The target is an antibiotic biosynthesis monooxygenase from Marivivens, or possibly one domain of it. The site spans a helical patch around His62 to Glu67, a helix carrying Glu79, the loop from Asn82 to Leu85, and the strand that continues through Phe87.

Target sequence: MYKFIISIDCLPGTRGKILERAPEAQAATRAEEGCIQYDFFACTDKPDRLVFVETGVDQAAHDFHMEQQHTKDFIAYHEQFNEKLVFETINVASGE

The binder is a 118-residue nanobody, which starts as: QVQLVESGGGLVQAGGSLRLSCAASRSSIYYYYMGWYRQAPGKQRELVADIKLGGTAKYADSVKGRFTIARDNAKNTAYLQMNSLKPEDTAVYYCNADPVSRNLPELWGQGTQVTVSS

In silico complex, binder last:
């Protein structure tokens, strides 16, 4: 199991452009067999900050996700609206 | 440990082309912005081109329209296509991997020589 928390500090005024595409990105990613979670969150008091959480069954599921055209297209879209993406790997213990 | 290995350098006449490759081992480049830098004798290392995860690229003004950076995540490799080469492009070219994660170190290749003759 893998879990990433991906932080995007958007260029001013651009968070809405990414969030408009989030339902499509969520639907496409959640349809992948190895997807457990793919959710977008808008920071309540920092209007240019968003986070999305990505959880999958294993590294093979993550590799598959990264190879999908919808994933490539969405990354190419949203990376225009930040200087640098930051992600954190979360170690998830087995069970529960 | 992750290593970057450059290839494709060499001697070429002005107006010619070369394609540099940077293969990463033991880690996926999905987690890295990839870049090429160059250093000529007596000069500071300078950015030539870089490319984000989804393919958004930036270029030094001196190479725009002549060089193209690309990444192939499935082959774990980044490329620099260098067209219309000039003697001023003569340098050691270094591959760079800039991580998007705080827990990963920045990586550098050992460099490949490109020499452009008149």
């Amino acid at each position: 199991m893998y879990k990433f928390i991906i932080s995007i500090d958007c260029l001013p005024g651009t968070r809405g452009k990414i969030l408009e595409r989030a339902p499509e990105a969520q639907a496409a990613t959640r349809a992948e067999e190895g997807c457990i979670q793919y959710d977008f969150f808008a920071c309540t008091d920092k209007p240019d900050r968003l986070v999305f959480v990505e959880t999958g069954v294993d590294q093979a599921a993550h590799d598959f996700h990264m190879e999908q055209q919808h994933t490539k297209d969405f990354i190419a879209y949203h990376e225009q609206f930040n200087e640098k993406l930051v992600f954190e790997t979360i170690n998830v213990a087995s069970g529960e | 440990q992750v290593q970057l290995v450059e290839s494709g350098g060499g001697l070429v006449q002005a107006g010619g082309s070369l394609r540099l490759s940077c293969a990463a081992s033991r880690s996926s480049i999905y987690y890295y912005y990839m870049g090429w830098y160059r250093q000529a004798p007596g000069k500071q290392r300078e950015l030539v081109a870089d490319i984000k995860l989804g393919g958004t690229a930036k270029y030094a003004d001196s190479v725009k329209g002549r060089f193209t950076i690309a990444r192939d995540n499935a082959k774990n490799t980044a490329y620099l296509q260098m067209n219309s080469l000039k003697p001023e492009d003569t340098a050691v070219y270094y591959c760079n991997a800039d991580p998007v994660s705080r827990n990963l170190p920045e990586l550098w290749g050992q460099g490949t020589q490109v020499t452009v003759s008149s």

Numbering is sequential along each chain, with no antibody scheme. All structures and binding outcomes here are computational estimates, and none has been measured. Each mutant changes the nanobody and is compared with the parent sequence, meaning the best design so far.

## Y33L

Tyr33 in CDR1 rests against the target's Lys84 and hydrogen bonds to its Leu85 backbone. Taken alone, Y33L is predicted to bind far less tightly than the parent sequence. No reliable pose emerges, plausibly because leucine offers neither the ring nor the hydroxyl.

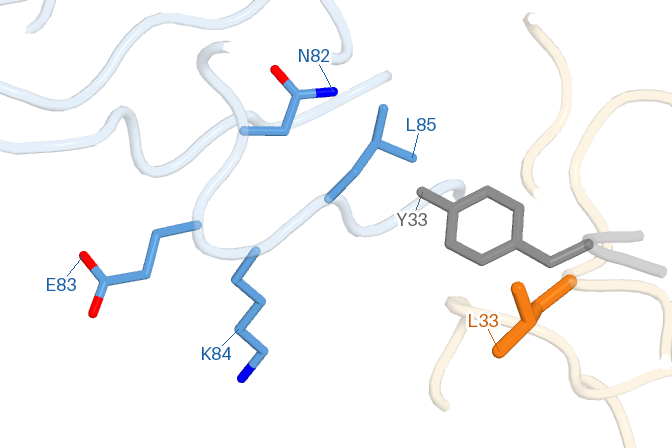
Y33L near target Lys84 and Leu85, with the old side chain gray, the new one orange and target residues blue. These views use one predicted model apiece and draw its polar contacts as dashes; the discussion ignores those that don't recur across predictions.

## L53R

Leu53 in CDR2 hydrogen bonds through its backbone to target Glu79. In the model, L53R looks like a much worse binder, with no convincing placement. Arginine could make the same backbone bond, so perhaps its long, charged side chain suits the hydrophobic neighborhood poorly.

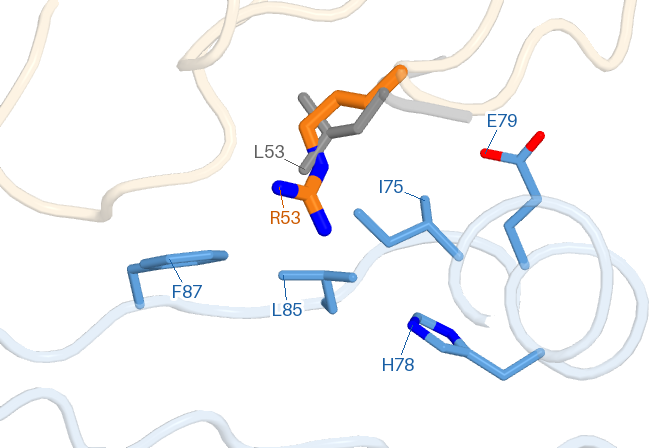
L53R with target Ile75, Glu79, Leu85 and Phe87.

## V100M

Val100 in CDR3 lies against target Phe87, and their backbones hydrogen bond. Relative to the parent sequence, V100M is predicted to bind about the same. Methionine keeps both contacts and reaches target Leu85, but CDR1 loses hydrogen bonds to target Gln59 and Glu67. Gains and losses may cancel, and Val100 stays.

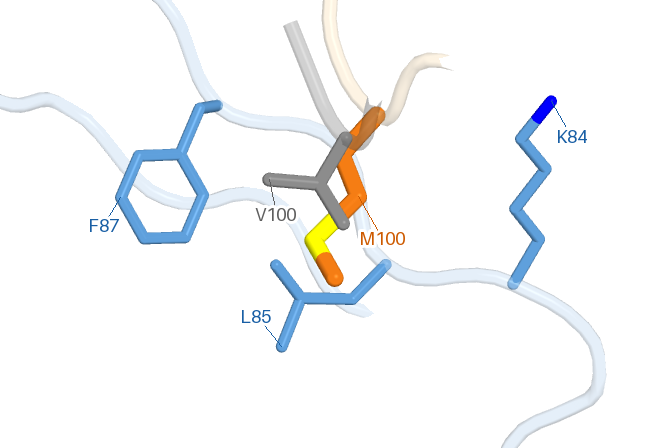
V100M with target Lys84, Leu85 and Phe87.

## K52E

Lys52 in CDR2 leans on target Glu79 and hydrogen bonds to the backbones of Glu79, Asn82 and Glu83. With K52E, predicted binding is sharply diminished. The complex has no dependable pose, likely because an acid cannot donate to backbone carbonyls and is repelled by the nearby glutamates.

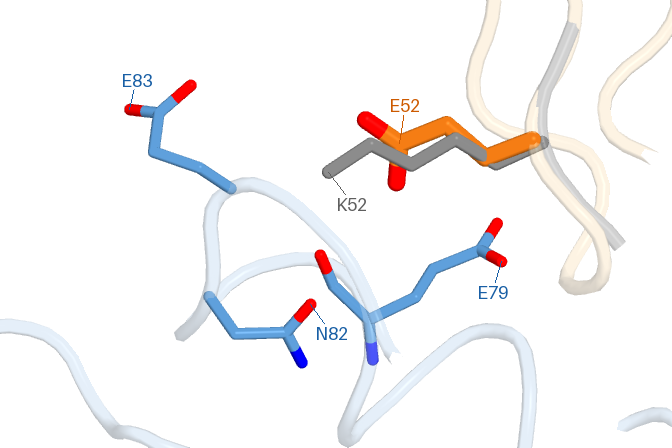
K52E laid onto the earlier design's pose, with target Glu79, Asn82 and Glu83.

## Y31I

Tyr31 in CDR1 touches target Phe4, His62 and Phe87, and hydrogen bonds to Gln59 and His62. The way I see it, Y31I is a non-event for predicted binding. Isoleucine keeps only the Phe87 contact, while the binder's Tyr30 trades its bond to target Glu67 for contacts with His62, which may compensate. Tyr31 stays.

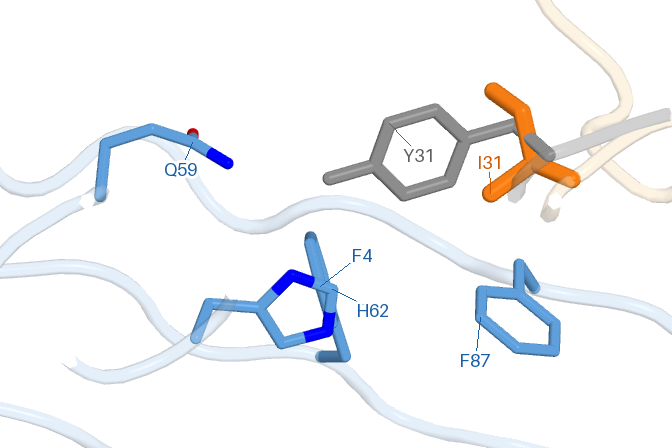
Y31I with target Phe4, Gln59, His62 and Phe87.

## V100Y

Tyrosine replaces the valine that sits on target Phe87. The calculation flags V100Y as a possible affinity loss. The ring touches target Leu85 and Phe87 and the backbone pairing survives, but the binder's Leu53 gains contacts with target Met66 and Ile75 while losing its bond to Glu79. The added bulk may displace CDR2.

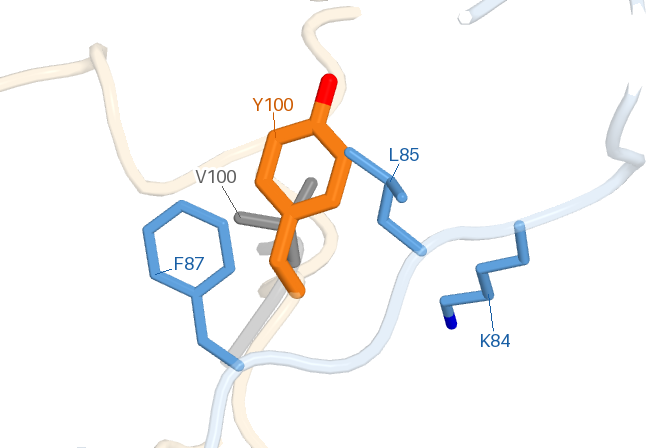
V100Y with target Lys84, Leu85 and Phe87.

## Y33F

This mutation removes just the hydroxyl from Tyr33, the partner of target Lys84 and Leu85. On its own, Y33F is expected to bind far less tightly. Phenylalanine makes no lasting target contact, and the binder's Lys52 loses its bonds to target Glu79 and Asn82. The hydroxyl seems to anchor more than its own residue.

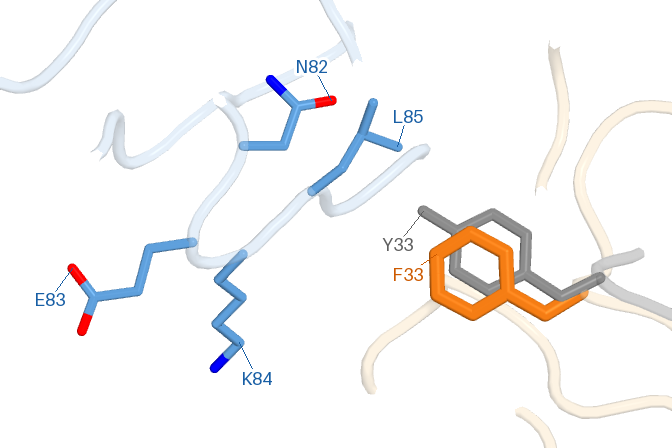
Y33F with target residues Asn82 through Leu85.

## G54N

Gly54 is another CDR2 residue whose backbone bonds to target Glu79. G54N looks like a far worse binder in the prediction, which finds no trustworthy pose. This turn may need glycine's backbone freedom, or lack room for a side chain.

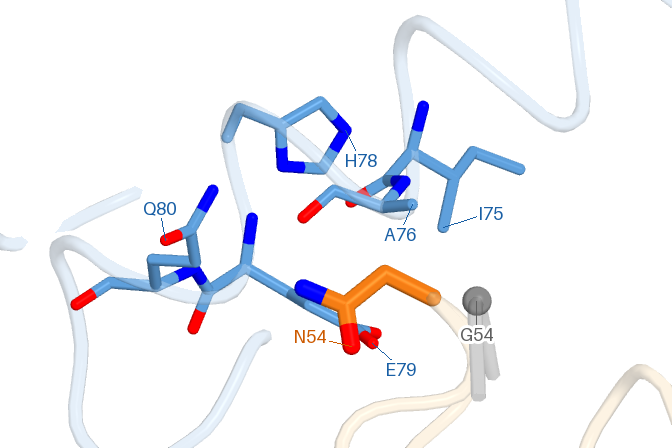
G54N laid onto the earlier design's pose, with target Ile75, Ala76 and Glu79.

## V100W

Tryptophan now replaces Val100, which both touches and pairs backbones with target Phe87. Relative to the parent sequence, V100W probably binds worse, going by the model. It contacts target Leu85 and Phe87, but the backbone pairing goes, as does the bond from the binder's Leu53 to target Glu79. As with tyrosine, I suspect crowding.

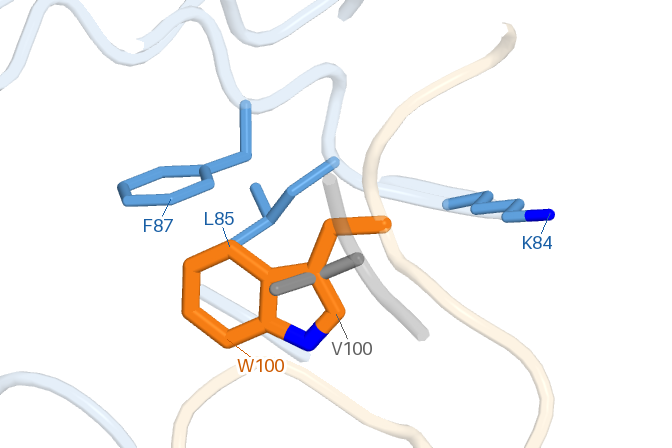
V100W with target Lys84, Leu85 and Phe87.

## K52H

Histidine replaces Lys52, the donor to three target backbone groups around Glu79. Predicted binding is greatly reduced by K52H, and no credible pose remains. Histidine is shorter and mostly neutral, so together with K52E this suggests the site needs lysine's reach and positive charge.

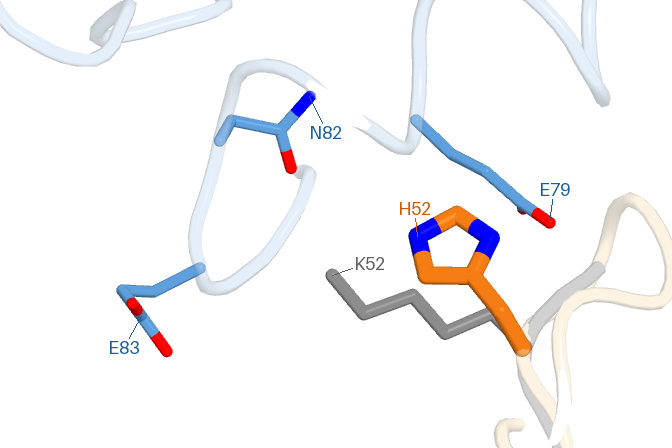
K52H laid onto the earlier design's pose, with target Glu79, Asn82 and Glu83.

## Y30R

Tyr30 in CDR1 lies against target Asp63 and Met66 and hydrogen bonds to Glu67. I read Y30R as a gain for predicted binding. Arginine keeps the Met66 contact and forms salt bridges with both acids. That charge match apparently outweighs the binder's Tyr31 losing target Phe4 and Gln59. This mutant becomes the parent sequence.

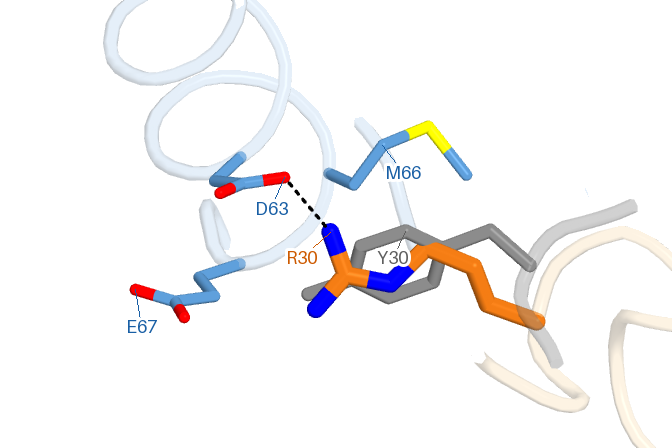
Y30R with target Asp63, Met66 and Glu67.

## V100A

With Arg30 in place, alanine replaces the valine paired with target Phe87. The model flags V100A as a possible affinity gain. Alanine keeps the backbone bond and touches Leu85 and Phe87, and the binder's Leu53 also reaches target Leu85, though Lys52 loses its bond to target Glu83. A small side chain may allow a closer fit, consistent with methionine adding nothing and aromatics doing harm. V100A joins the parent sequence.

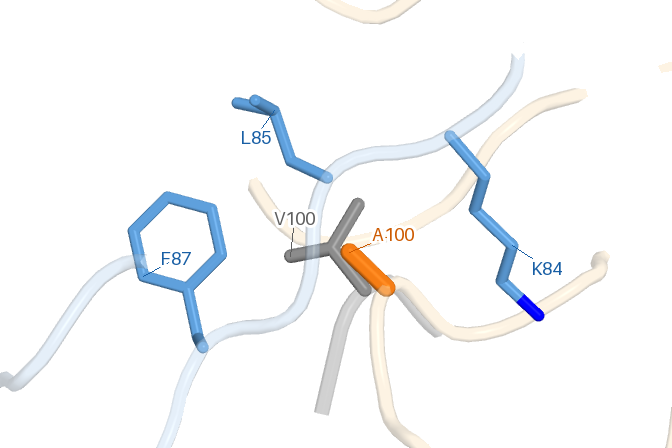
V100A with target Lys84, Leu85 and Phe87.

## S101G

In the parent sequence, Ser101 of CDR3 makes a backbone hydrogen bond to target Lys84. Taken alone, S101G is predicted to bind much less tightly. Glycine pairs with the target's Phe87 backbone instead, while the binder's Tyr33 loses both its contacts and Arg30 loses target Asp63. Extra loop flexibility may let the whole interface shift.

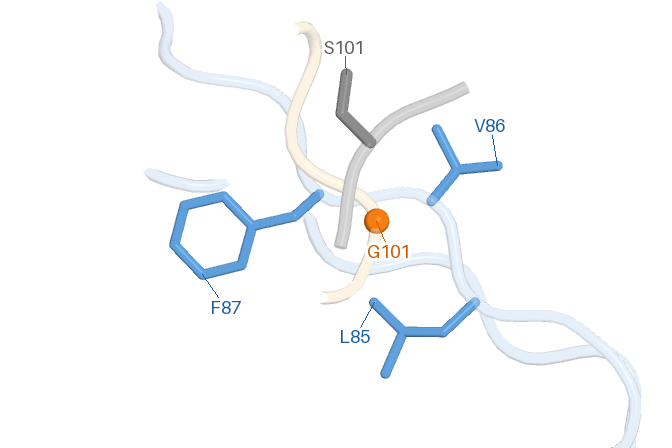
S101G with target Leu85, Val86 and Phe87.

## Y33S

Serine replaces Tyr33, which still contacts target Lys84 and the Leu85 backbone. Y33S looks like a far worse binder computationally, with no well-defined pose. A hydroxyl alone seems insufficient, presumably because the ring is needed to pack and carry it within reach.

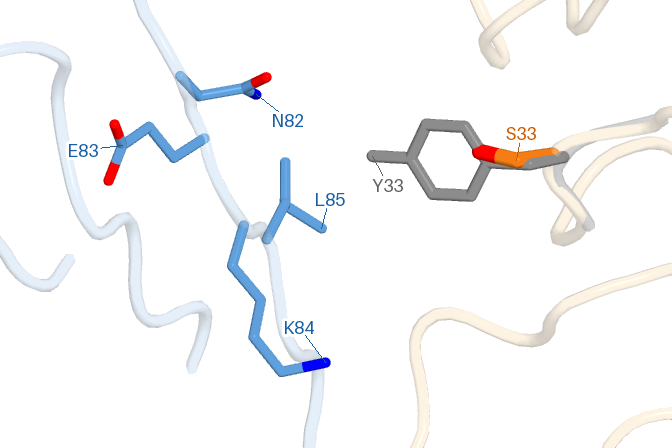
Y33S with target residues Asn82 through Leu85.

## S101E

Glutamate replaces Ser101, whose backbone bonds to target Lys84. Relative to the parent sequence, S101E is predicted to bind better. Glu101 lies against target Phe87 and hydrogen bonds to Thr89, while the binder's Arg102 gains a backbone pairing with Phe87 and packing against Glu88. A longer polar side chain seems to secure CDR3 along the strand, which glycine cannot do. S101E is carried forward.

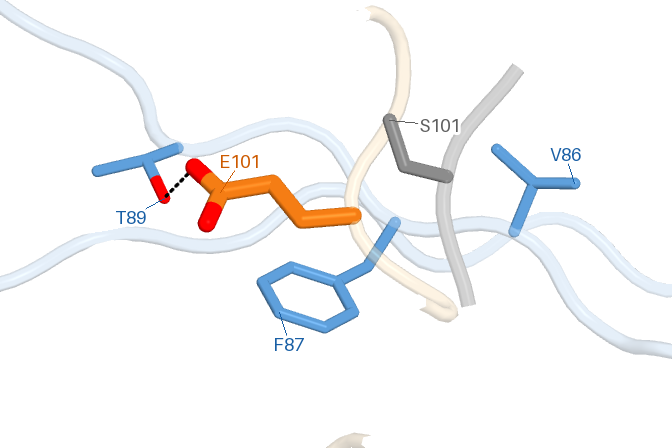
S101E with target Val86, Phe87 and Thr89.

## R102K

Arg102 in CDR3 touches target Val86, pairs with the Phe87 backbone and forms a salt bridge with Glu88, but sits near the like-charged Arg49. With R102K, computed binding is essentially unaffected. Lysine keeps the favorable contacts and avoids the close approach to Arg49, so that repulsion is probably minor. Arg102 stays.

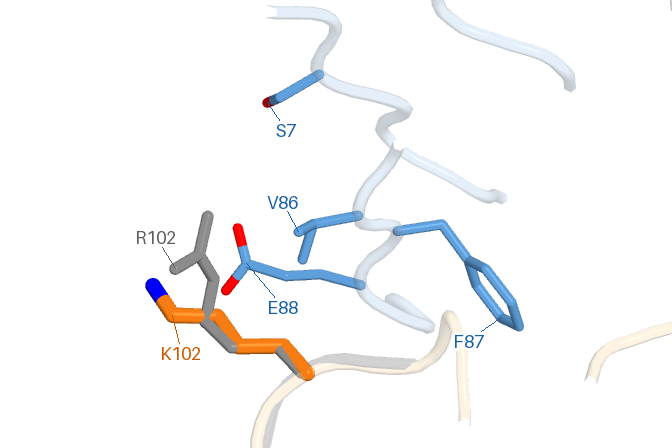
R102K with target Val86, Phe87 and Glu88.

## Y33F with Arg30, Ala100 and Glu101

On this parent sequence, Tyr33 still meets target Lys84 and the Leu85 backbone. As I see it, Y33F is a large loss for predicted binding. Phenylalanine only grazes Leu85, and the binder's Asp98 and Pro99 both let go of target Lys84. The accumulated mutations apparently cannot make up for the missing hydroxyl.

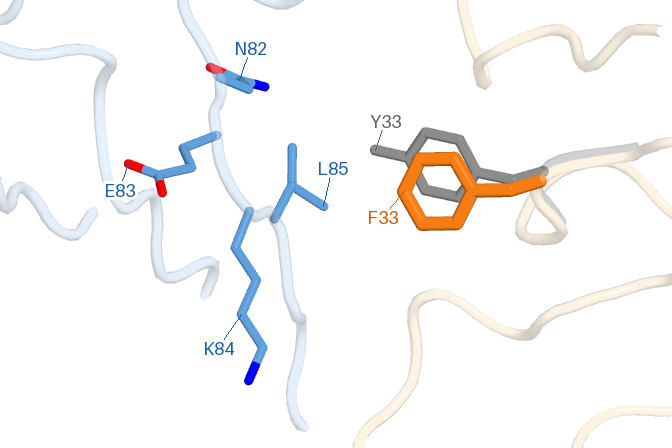
Y33F on the updated parent sequence, with target residues Asn82 through Leu85.

## What this target wants

The best design is Y30R+V100A+S101E. It is predicted to bind far better than the starting nanobody, with a confidently modelled interface.

Final sequence: QVQLVESGGGLVQAGGSLRLSCAASRSSIRYYYMGWYRQAPGKQRELVADIKLGGTAKYADSVKGRFTIARDNAKNTAYLQMNSLKPEDTAVYYCNADPAERNLPELWGQGTQVTVSS

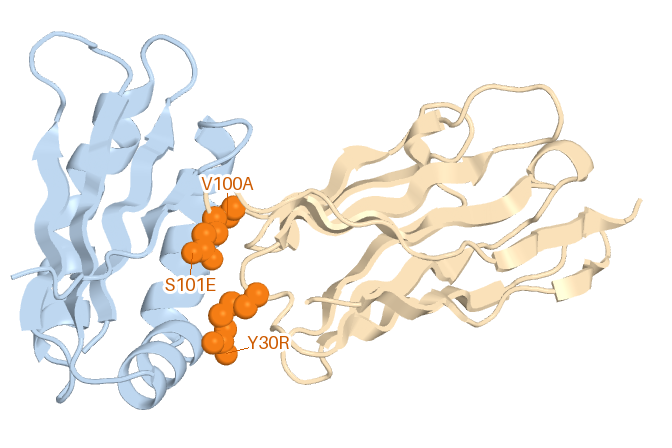
The whole final complex, with the target pale blue, the binder pale orange and side chains that differ from the start as orange spheres.

The predictions favor an interface built around the target's Glu79 to Phe87 stretch. Binder position 33 wants tyrosine, with both ring and hydroxyl, and position 52 wants lysine facing the target's backbone carbonyls. Leu53 and Gly54 are best left alone, in a CDR2 turn whose backbone wraps target Glu79. The binder's Asp98 and Pro99 hold target Lys84, though neither was mutated.

Around that core, the models favor arginine at binder position 30, facing the acidic helix; in the final complex it bridges to target Asp63 and touches Met66. Along the target's strand, they prefer a small residue at binder position 100 and glutamate at 101, and accept arginine or lysine at 102 opposite target Glu88. Position 31 tolerates isoleucine as well as tyrosine.

They argue against replacing Tyr33 or Lys52, and against arginine at 53, asparagine at 54, aromatics at 100 and glycine at 101.